# Nanobody variants against ribosomal protein S18-alanine N-acetyltransferase

A tryptophan in a loop of the target, ribosomal protein S18-alanine N-acetyltransferase from Gammaproteobacteria, lies against CDR3 of the starting nanobody, in a site that mixes aromatic and charged side chains. All structures and outcomes here are computed, so each verdict reflects a predicted interface and no assay.

Target sequence: MKNKIIFSKITDQDWPQIMAIEQQAYPNPWPLKIMLDCQQAGYQCIKGCYESSPQTILCYAFLMIGFEESNLLNISVNPNYQRQSIASQLLYRLLLISRINHAKQMWLEVRESNQPAIAMYEKHGFRRIGLRKNYYQYTTKHGTQVKEHAILMSKSIV

Starting nanobody: EVQLLESGGGEVQPGGSLRLSCAASGFTFSSSDMSWYRQAPGKQREWVSTINPDGRTFYAESVKGRFTISRDNAKNTLYLQMSSLRAEDTAVYYCAKASPSSHGVRGAPDSWGQGTLVTVKP

The predicted pose of the binder on its target:
């Protein structure tokens, strides 16, 4: 059974579900204010839903488009679903959006410890460009302070 | 407490220039991504430009080649040099910082200034 994912813009009715996913997926989630500020600033705020279940959000992303480049700020998959295939399809969609908007390069930061995400990005042609020391700092739900490097990655878009 | 104070706005003729400043305090300026946004009357706020701590700059297509973002870490000050100004550049300009401690917040603001008005007269 094929279950097609439809990508579309996030709308106001989507925020409660997106915030529930964000809070479930991360120990230090983005607050709603940051997400609303991205939308208000004209960023690409994209969701994915199965065609057969259009009210259930599988994934979402926030992408900033600038002159000849784009920046992937957040890419997230509902933890109740198969993450690798969904994340790859969303990333491919974001690369297409970037190309249509004349980006020559996409940039992102990823936690050094997130090897599955790094591997997925490398499979899509991203290269490691540098390091931002202790870019991620947060307290886990168990009270542990985490400081972690971000790997800076980029991909040329043809 | 984070404080961002914009200045340098005013009235200017088409084709003219202005330099905006944003004095920053209450955080480690030299390690923060800093941005300018603008909001025209009756319109949504729009991103203009970002500069990160290592000096790499990003611009909206509408301002590339006319606006230059820069920073002075010793003075905790963000700048926007605007040139070749057009009527559509009329807006309140806001200084913003992003939190370096949150996942994926590059270019996403978490603090704002009060804004400085730029009016390009027809």
């Amino acid at each position: 059974m094929k279950n097609k994912i439809i990508f579309s813009k996030i709308t106001d009715q989507d925020w409660p579900q997106i915030m529930a996913i964000e809070q479930q997926a991360y120990p230090n989630p983005w607050p709603l204010k940051i997400m609303l500020d991205c939308q208000q600033a004209g960023y690409q705020c994209i969701k994915g839903c199965y065609e057969s279940s259009p009210q259930t959000i599988l994934c979402y992303a926030f992408l900033m488009i600038g002159f000849e480049e784009s920046n992937l700020l957040n890419i997230s998959v509902n933890p109740n679903y198969q993450r690798q295939s969904i994340a790859s399809q969303l990333l491919y969609r974001l690369l297409l959006i970037s190309r249509i908007n004349h980006a020559k390069q996409m940039w992102l930061e990823v936690r050094e410890s997130n090897q599955p995400a790094i591997a997925m990005y490398e499979k899509h042609g991203f290269r490691r460009i540098g390091l931002r020391k202790n870019y991620y700092q947060y307290t886990t739900k168990h009270g542990t302070q985490v400081k972690e490097h971000a790997i800076l990655m980029s991909k040329s878009i043809v | 407490e984070v404080q961002l104070l914009e200045s340098g706005g005013g009235e200017v003729q088409p084709g003219g220039s202005l330099r905006l400043s944003c004095a920053a305090s209450g955080f480690t300026f030299s390690s923060s991504d800093m941005s300018w946004y603008r909001q025209a009357p009756g319109k949504q706020r729009e991103w203009v430009s970002t500069i990160n701590p290592d000096g790499r700059t990003f611009y909206a297509e509408s301002v590339k080649g006319r606006f230059t973002i820069s920073r002075d870490n010793a003075k905790n000050t963000l700048y926007l040099q605007m040139s070749s100004l057009r009527a559509e550049d009329t807006a309140v300009y806001y200084c913003a910082k992003a939190s370096p401690s949150s996942h994926g917040v590059r270019g996403a603001p978490d603090s704002w200034g009060q804004g400085t008005l730029v009016t390009v007269k027809p």

Numbering is sequential along each chain, not by an antibody scheme. Target residues are marked as such, and all others are the binder's. Each mutant is made from and compared with the baseline, the best design so far.

Mutant 1. Ser102Asp changes a CDR3 serine that only grazes target Asn28 and Tyr136. Predicted binding improves, and this becomes the baseline. The aspartate forms a salt bridge with target Arg111, hydrogen-bonds to the backbone of target Asn28 and rests against target Tyr138. The charge pair probably anchors a loosely held stretch of loop.

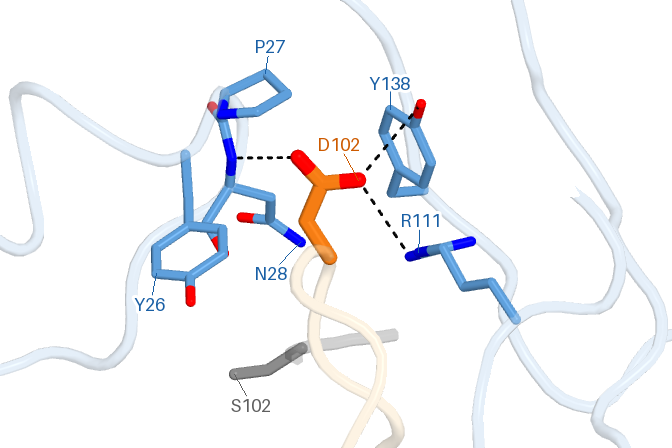
Ser102Asp near target Asn28, Arg111 and Tyr138, with the old side chain in gray overlaid on the new pose, the new one orange and target residues blue. These views use one predicted model apiece and draw its polar contacts as dashes; the discussion ignores those that don't recur across predictions.

Mutant 2. Phe58Tyr + Ser99Phe alters a CDR2 ring lying against target Glu69 and Asn71, and a CDR3 serine with no stable contact. The target is predicted to find this a much looser partner. No reliable pose emerges, and this pair alone cannot show which substitution is responsible.

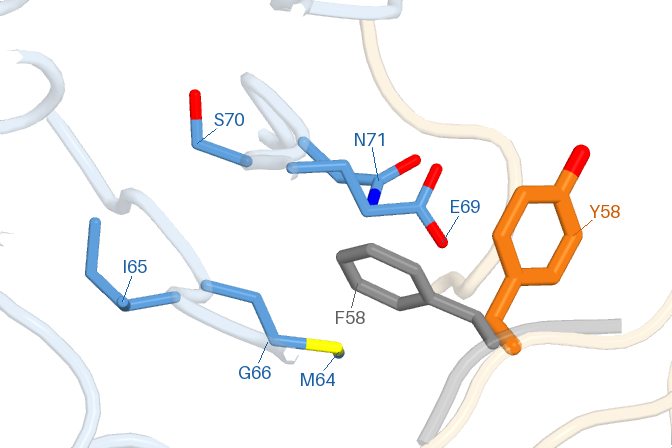
Phe58Tyr beside target Met64, Glu69 and Asn71.

Mutant 3. His103Thr + Arg106Pro changes two CDR3 residues. The histidine hydrogen-bonds to target Glu22, Trp30 and Asn74, while the arginine touches target Tyr135 and sits near the like charge of target Arg132. The mutant is expected to fall far short of the baseline and cannot be placed with confidence. Threonine may be too short for the histidine's partners, and proline may distort the loop.

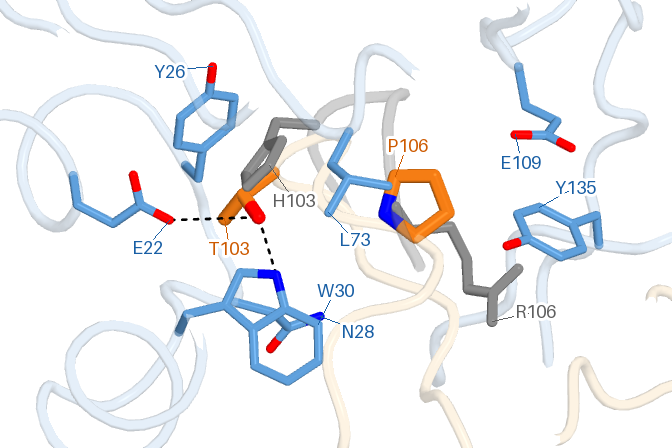
His103Thr + Arg106Pro among target Glu22, Tyr26, Trp30 and Tyr135.

Mutant 4. Phe58Tyr alone adds a hydroxyl to the ring beside target Glu69 and Asn71. Modelled binding is severely impaired, with no dependable pose, which is enough to account for mutant 2. The ring's tip probably lacks room or a hydrogen-bond partner for the hydroxyl.

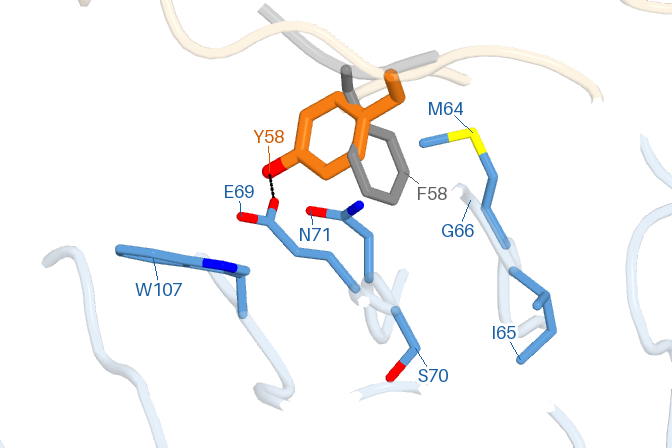
Phe58Tyr with target Glu69, Asn71 and Trp107.

Mutant 5. Arg106Pro alone removes the arginine lying on target Tyr135. The prediction is a far looser partner with no settled pose. Any relief of repulsion from target Arg132 seems outweighed by proline's short reach and restricted backbone.

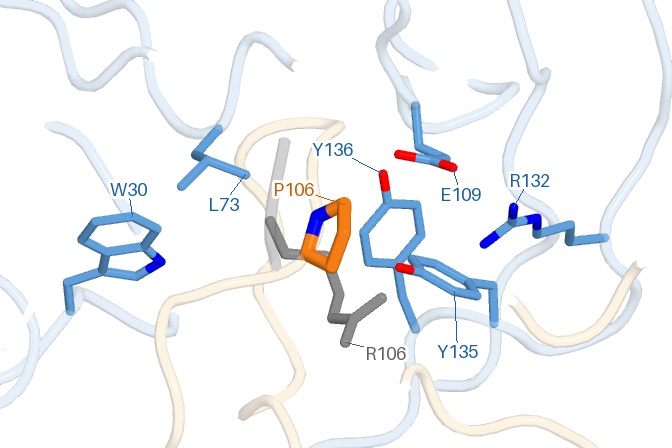
Arg106Pro near target Glu109, Arg132 and Tyr135.

Mutant 6. Asp33Tyr + Asp102Ile replaces the CDR1 aspartate paired with target Arg132 and the CDR3 aspartate paired with target Arg111. Expected binding falls far below the baseline, and the complex is uncertain. Trading two salt bridges for uncharged bulk is a plausible cause, though the two effects are not separated.

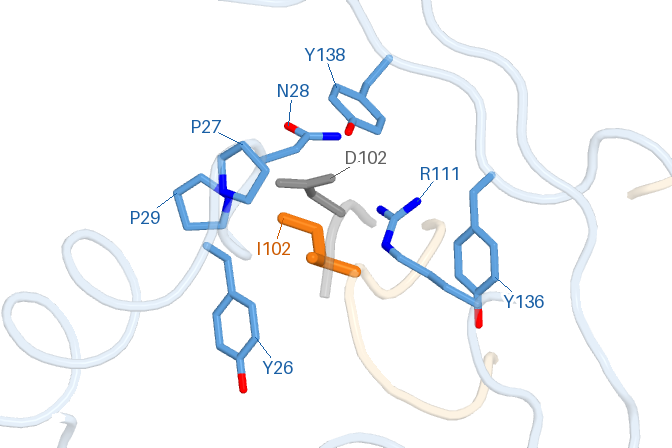
Asp102Ile near target Asn28, Arg111 and Tyr138.

Mutant 7. Val105Ser + Arg106Trp replaces a CDR3 valine touching target Leu73 and Asn74, and the arginine near target Arg132. Computed binding improves, and both substitutions join the baseline. Ser105 hydrogen-bonds to target Asn71 and Glu109, and its backbone pairs with that of target Leu73. Trp106 covers target Met64 and Asn71. Polar bonds, nonpolar burial and reduced repulsion may all contribute, although Arg56 loses a salt bridge with target Glu69.

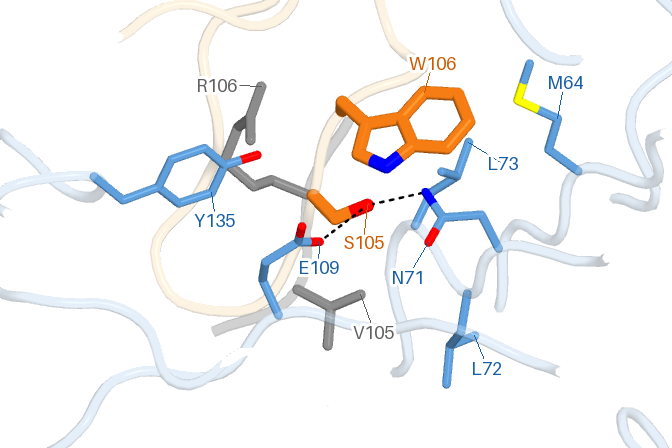
Val105Ser + Arg106Trp by target Met64, Asn71, Leu73 and Glu109, with the old binder overlaid on the new pose.

Mutant 8. His103Val + Gly107Trp changes the histidine bonded to target Glu22 and Asn74, and a CDR3 glycine whose backbone bonds to target Tyr43. The target is expected to hold this mutant much more loosely. No trustworthy pose results, perhaps because valine cannot make the histidine's hydrogen bonds or tryptophan crowds the loop.

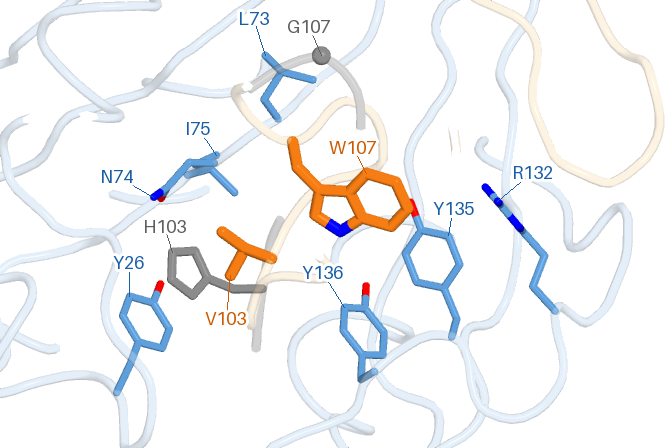
His103Val + Gly107Trp with target Tyr26, Asn74 and Tyr135.

Mutant 9. His103Asn puts a small amide in place of the ring that contacts target Glu22, Tyr26 and Asn74. The mutant is predicted to fall short of the baseline. Asparagine hydrogen-bonds to target Tyr26 and the backbone of target Ile75, but gives up target Glu22 and Asn74. Polarity alone apparently cannot replace histidine's reach and shape.

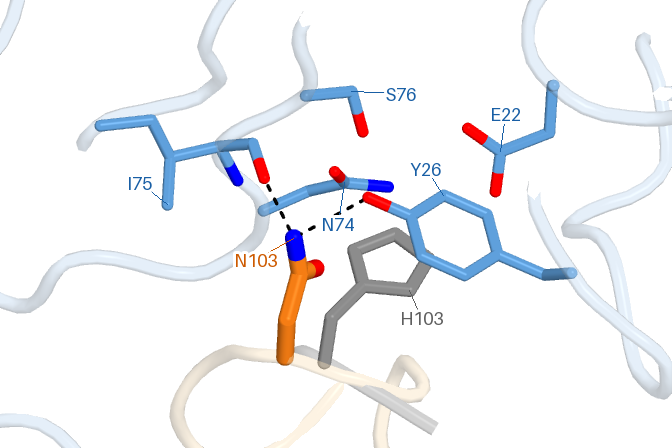
His103Asn among target Glu22, Tyr26, Asn74 and Ile75.

Mutant 10. Gly104Ser + Trp106Pro alters a CDR3 glycine whose backbone bonds to target Tyr136, and the tryptophan on target Met64 and Asn71. Predicted binding is greatly impaired, leaving no clear pose. Proline may suffice to explain this, as in mutant 5, so the serine's effect is unknown.

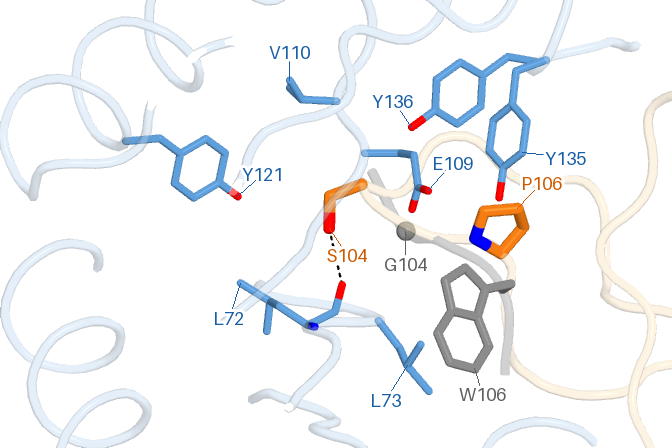
Gly104Ser + Trp106Pro near target Leu73, Glu109 and Tyr136.

Mutant 11. Trp106Glu + Gly107Ile replaces that same tryptophan and the glycine bonded to target Tyr43. The modelled result is a far looser partner whose placement is uncertain. Glutamate probably suits the partly nonpolar patch poorly, and branched isoleucine may strain the loop.

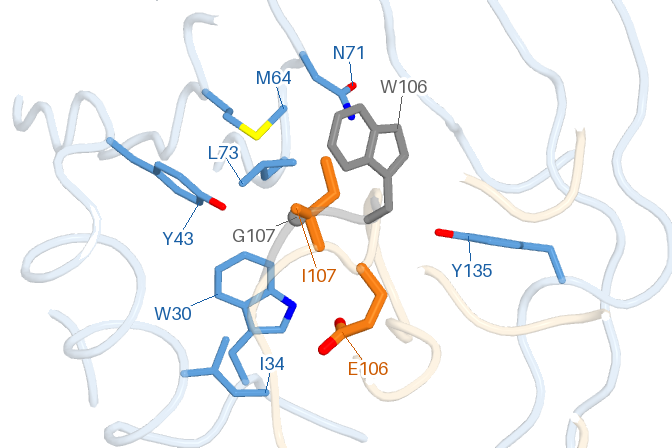
Trp106Glu + Gly107Ile with target Tyr43, Met64 and Asn71.

Mutant 12. Asp33His + Asp54Glu changes the aspartate bonded to target Arg132 and Tyr135, and a CDR2 aspartate without a lasting contact. The mutant is expected to surpass the baseline, and both substitutions are kept. His33 hydrogen-bonds to target Glu109 and Tyr135, while the longer Glu54 takes over the salt bridge with target Arg132. This handover may explain the gain, although Ser105 loses its hydrogen bond to target Glu109.

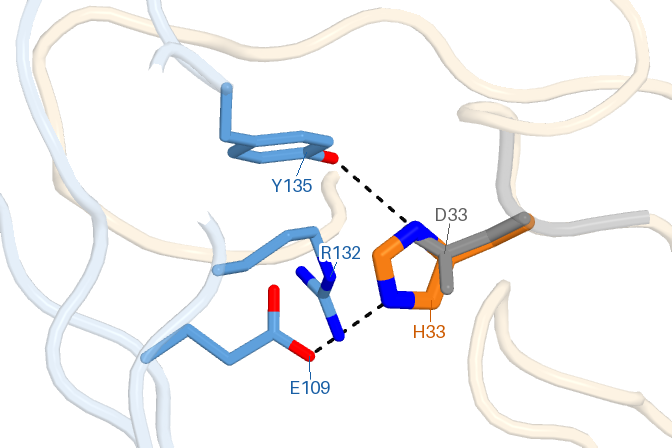
Asp33His beside target Glu109, Arg132 and Tyr135.

Mutant 13. His33Tyr + His103Thr replaces one histidine bonded to target Glu109 and Tyr135, and another bonded to target Glu22, Trp30 and Asn74. Computed binding is heavily impaired, without a credible pose. Either polar network could be disrupted, since tyrosine is bulkier than histidine and threonine is shorter.

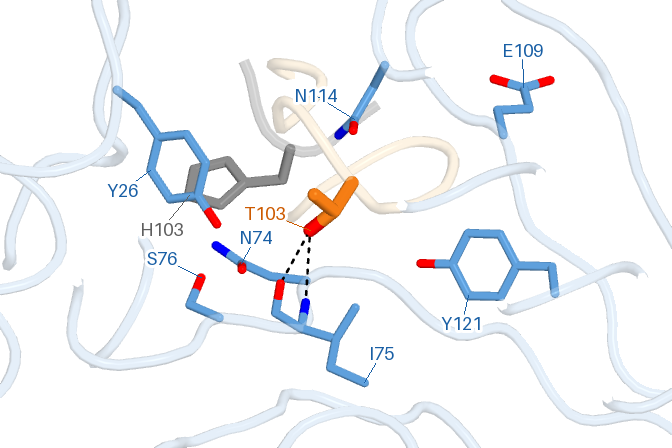
His103Thr near target Tyr26, Asn74 and Ser76.

Mutant 14. Ser101Thr + Asp102Thr alters a CDR3 serine hydrogen-bonded to target Trp30 and the aspartate paired with target Arg111. The target is predicted to find this a looser partner. Thr101 makes no consistent contact, and Thr102 merely brushes target Asn28 and Tyr136. The missing salt bridge likely contributes, in keeping with mutant 1.

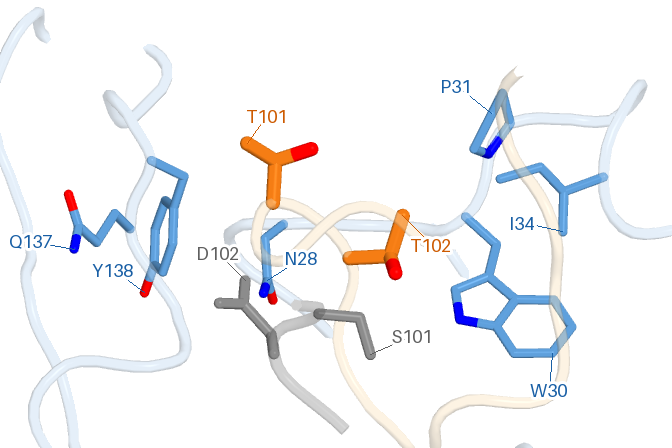
Ser101Thr + Asp102Thr by target Asn28, Trp30 and Tyr138, with the old binder overlaid on the new pose.

Mutant 15. His33Lys + Glu54Gln changes the histidine on target Glu109 and Tyr135, and the glutamate paired with target Arg132. Expected binding drops far below the baseline, and the pose is unreliable. Removing an acid while adding a positive charge near that arginine may turn attraction into repulsion.

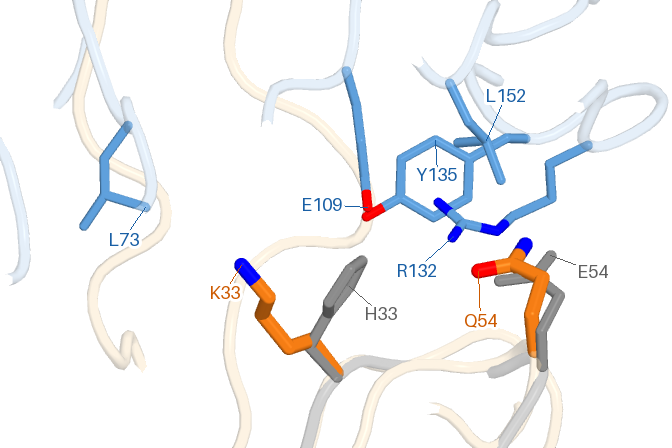
His33Lys + Glu54Gln overlaid on the earlier pose, near target Glu109, Arg132 and Tyr135.

Mutant 16. Trp106Lys replaces the ring now covering target Met64, Asn71 and Leu73. Modelled binding is impaired. Lysine hydrogen-bonds to target Asn71 and lies along target Leu73 and Glu109, but loses target Met64. A broad aromatic face seems to fit this patch better than a flexible, charged chain.

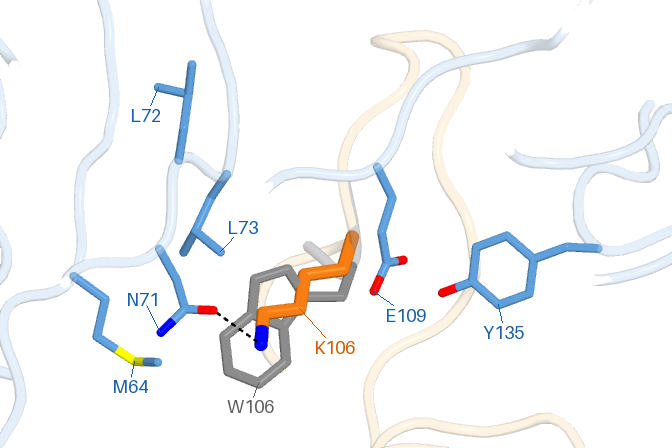
Trp106Lys among target Met64, Asn71, Leu73 and Glu109.

Mutant 17. Gly107Val adds a side chain where glycine now only skims target Trp30 and Leu73. The prediction is a looser partner. Valine settles against target Trp30 and Ile34, while His103 loses its hydrogen bond to target Trp30. Backbone hydrogen bonds are gained elsewhere, so the contacts do not clearly explain the decline.

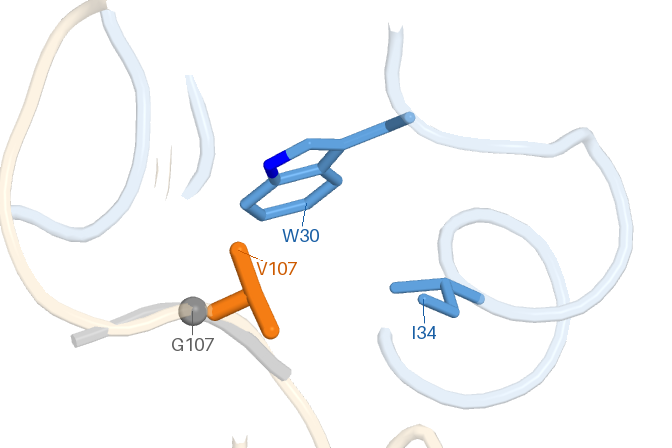
Gly107Val beside target Trp30 and Ile34.

The best design overall is mutant 12, which carries Asp33His + Asp54Glu + Ser102Asp + Val105Ser + Arg106Trp. It has a confidently modelled interface and is predicted to bind far better than the start.

Final sequence: EVQLLESGGGEVQPGGSLRLSCAASGFTFSSSHMSWYRQAPGKQREWVSTINPEGRTFYAESVKGRFTISRDNAKNTLYLQMSSLRAEDTAVYYCAKASPSDHGSWGAPDSWGQGTLVTVKP

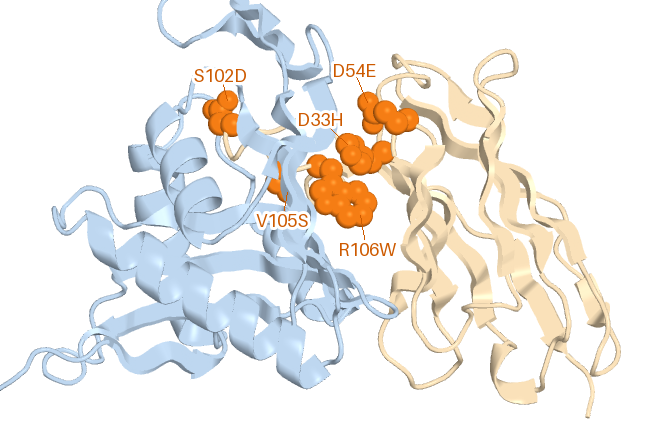
The final complex, with the target pale blue, the binder pale orange and side chains that differ from the start as orange spheres.

Against this target, the predictions favor an interface built around CDR3. They prefer an acid at 102 for target Arg111, and histidine at 103 for target Glu22, Tyr26, Trp30 and Asn74. A small polar residue at 105 does well alongside a large aromatic at 106 that covers target Met64, Asn71 and Leu73. Outside CDR3, His33 and Glu54 are favored as a pair, facing target Glu109, Tyr135 and Arg132, and position 58 prefers phenylalanine. Framework Tyr37, Trp47 and Trp112 add aromatic contacts but are untested.

The predictions disfavor tyrosine at 58, asparagine at 103, proline or lysine at 106, and valine in place of Gly107. Paired substitutions also argue, less directly, against removing the acids that face the target's two arginines.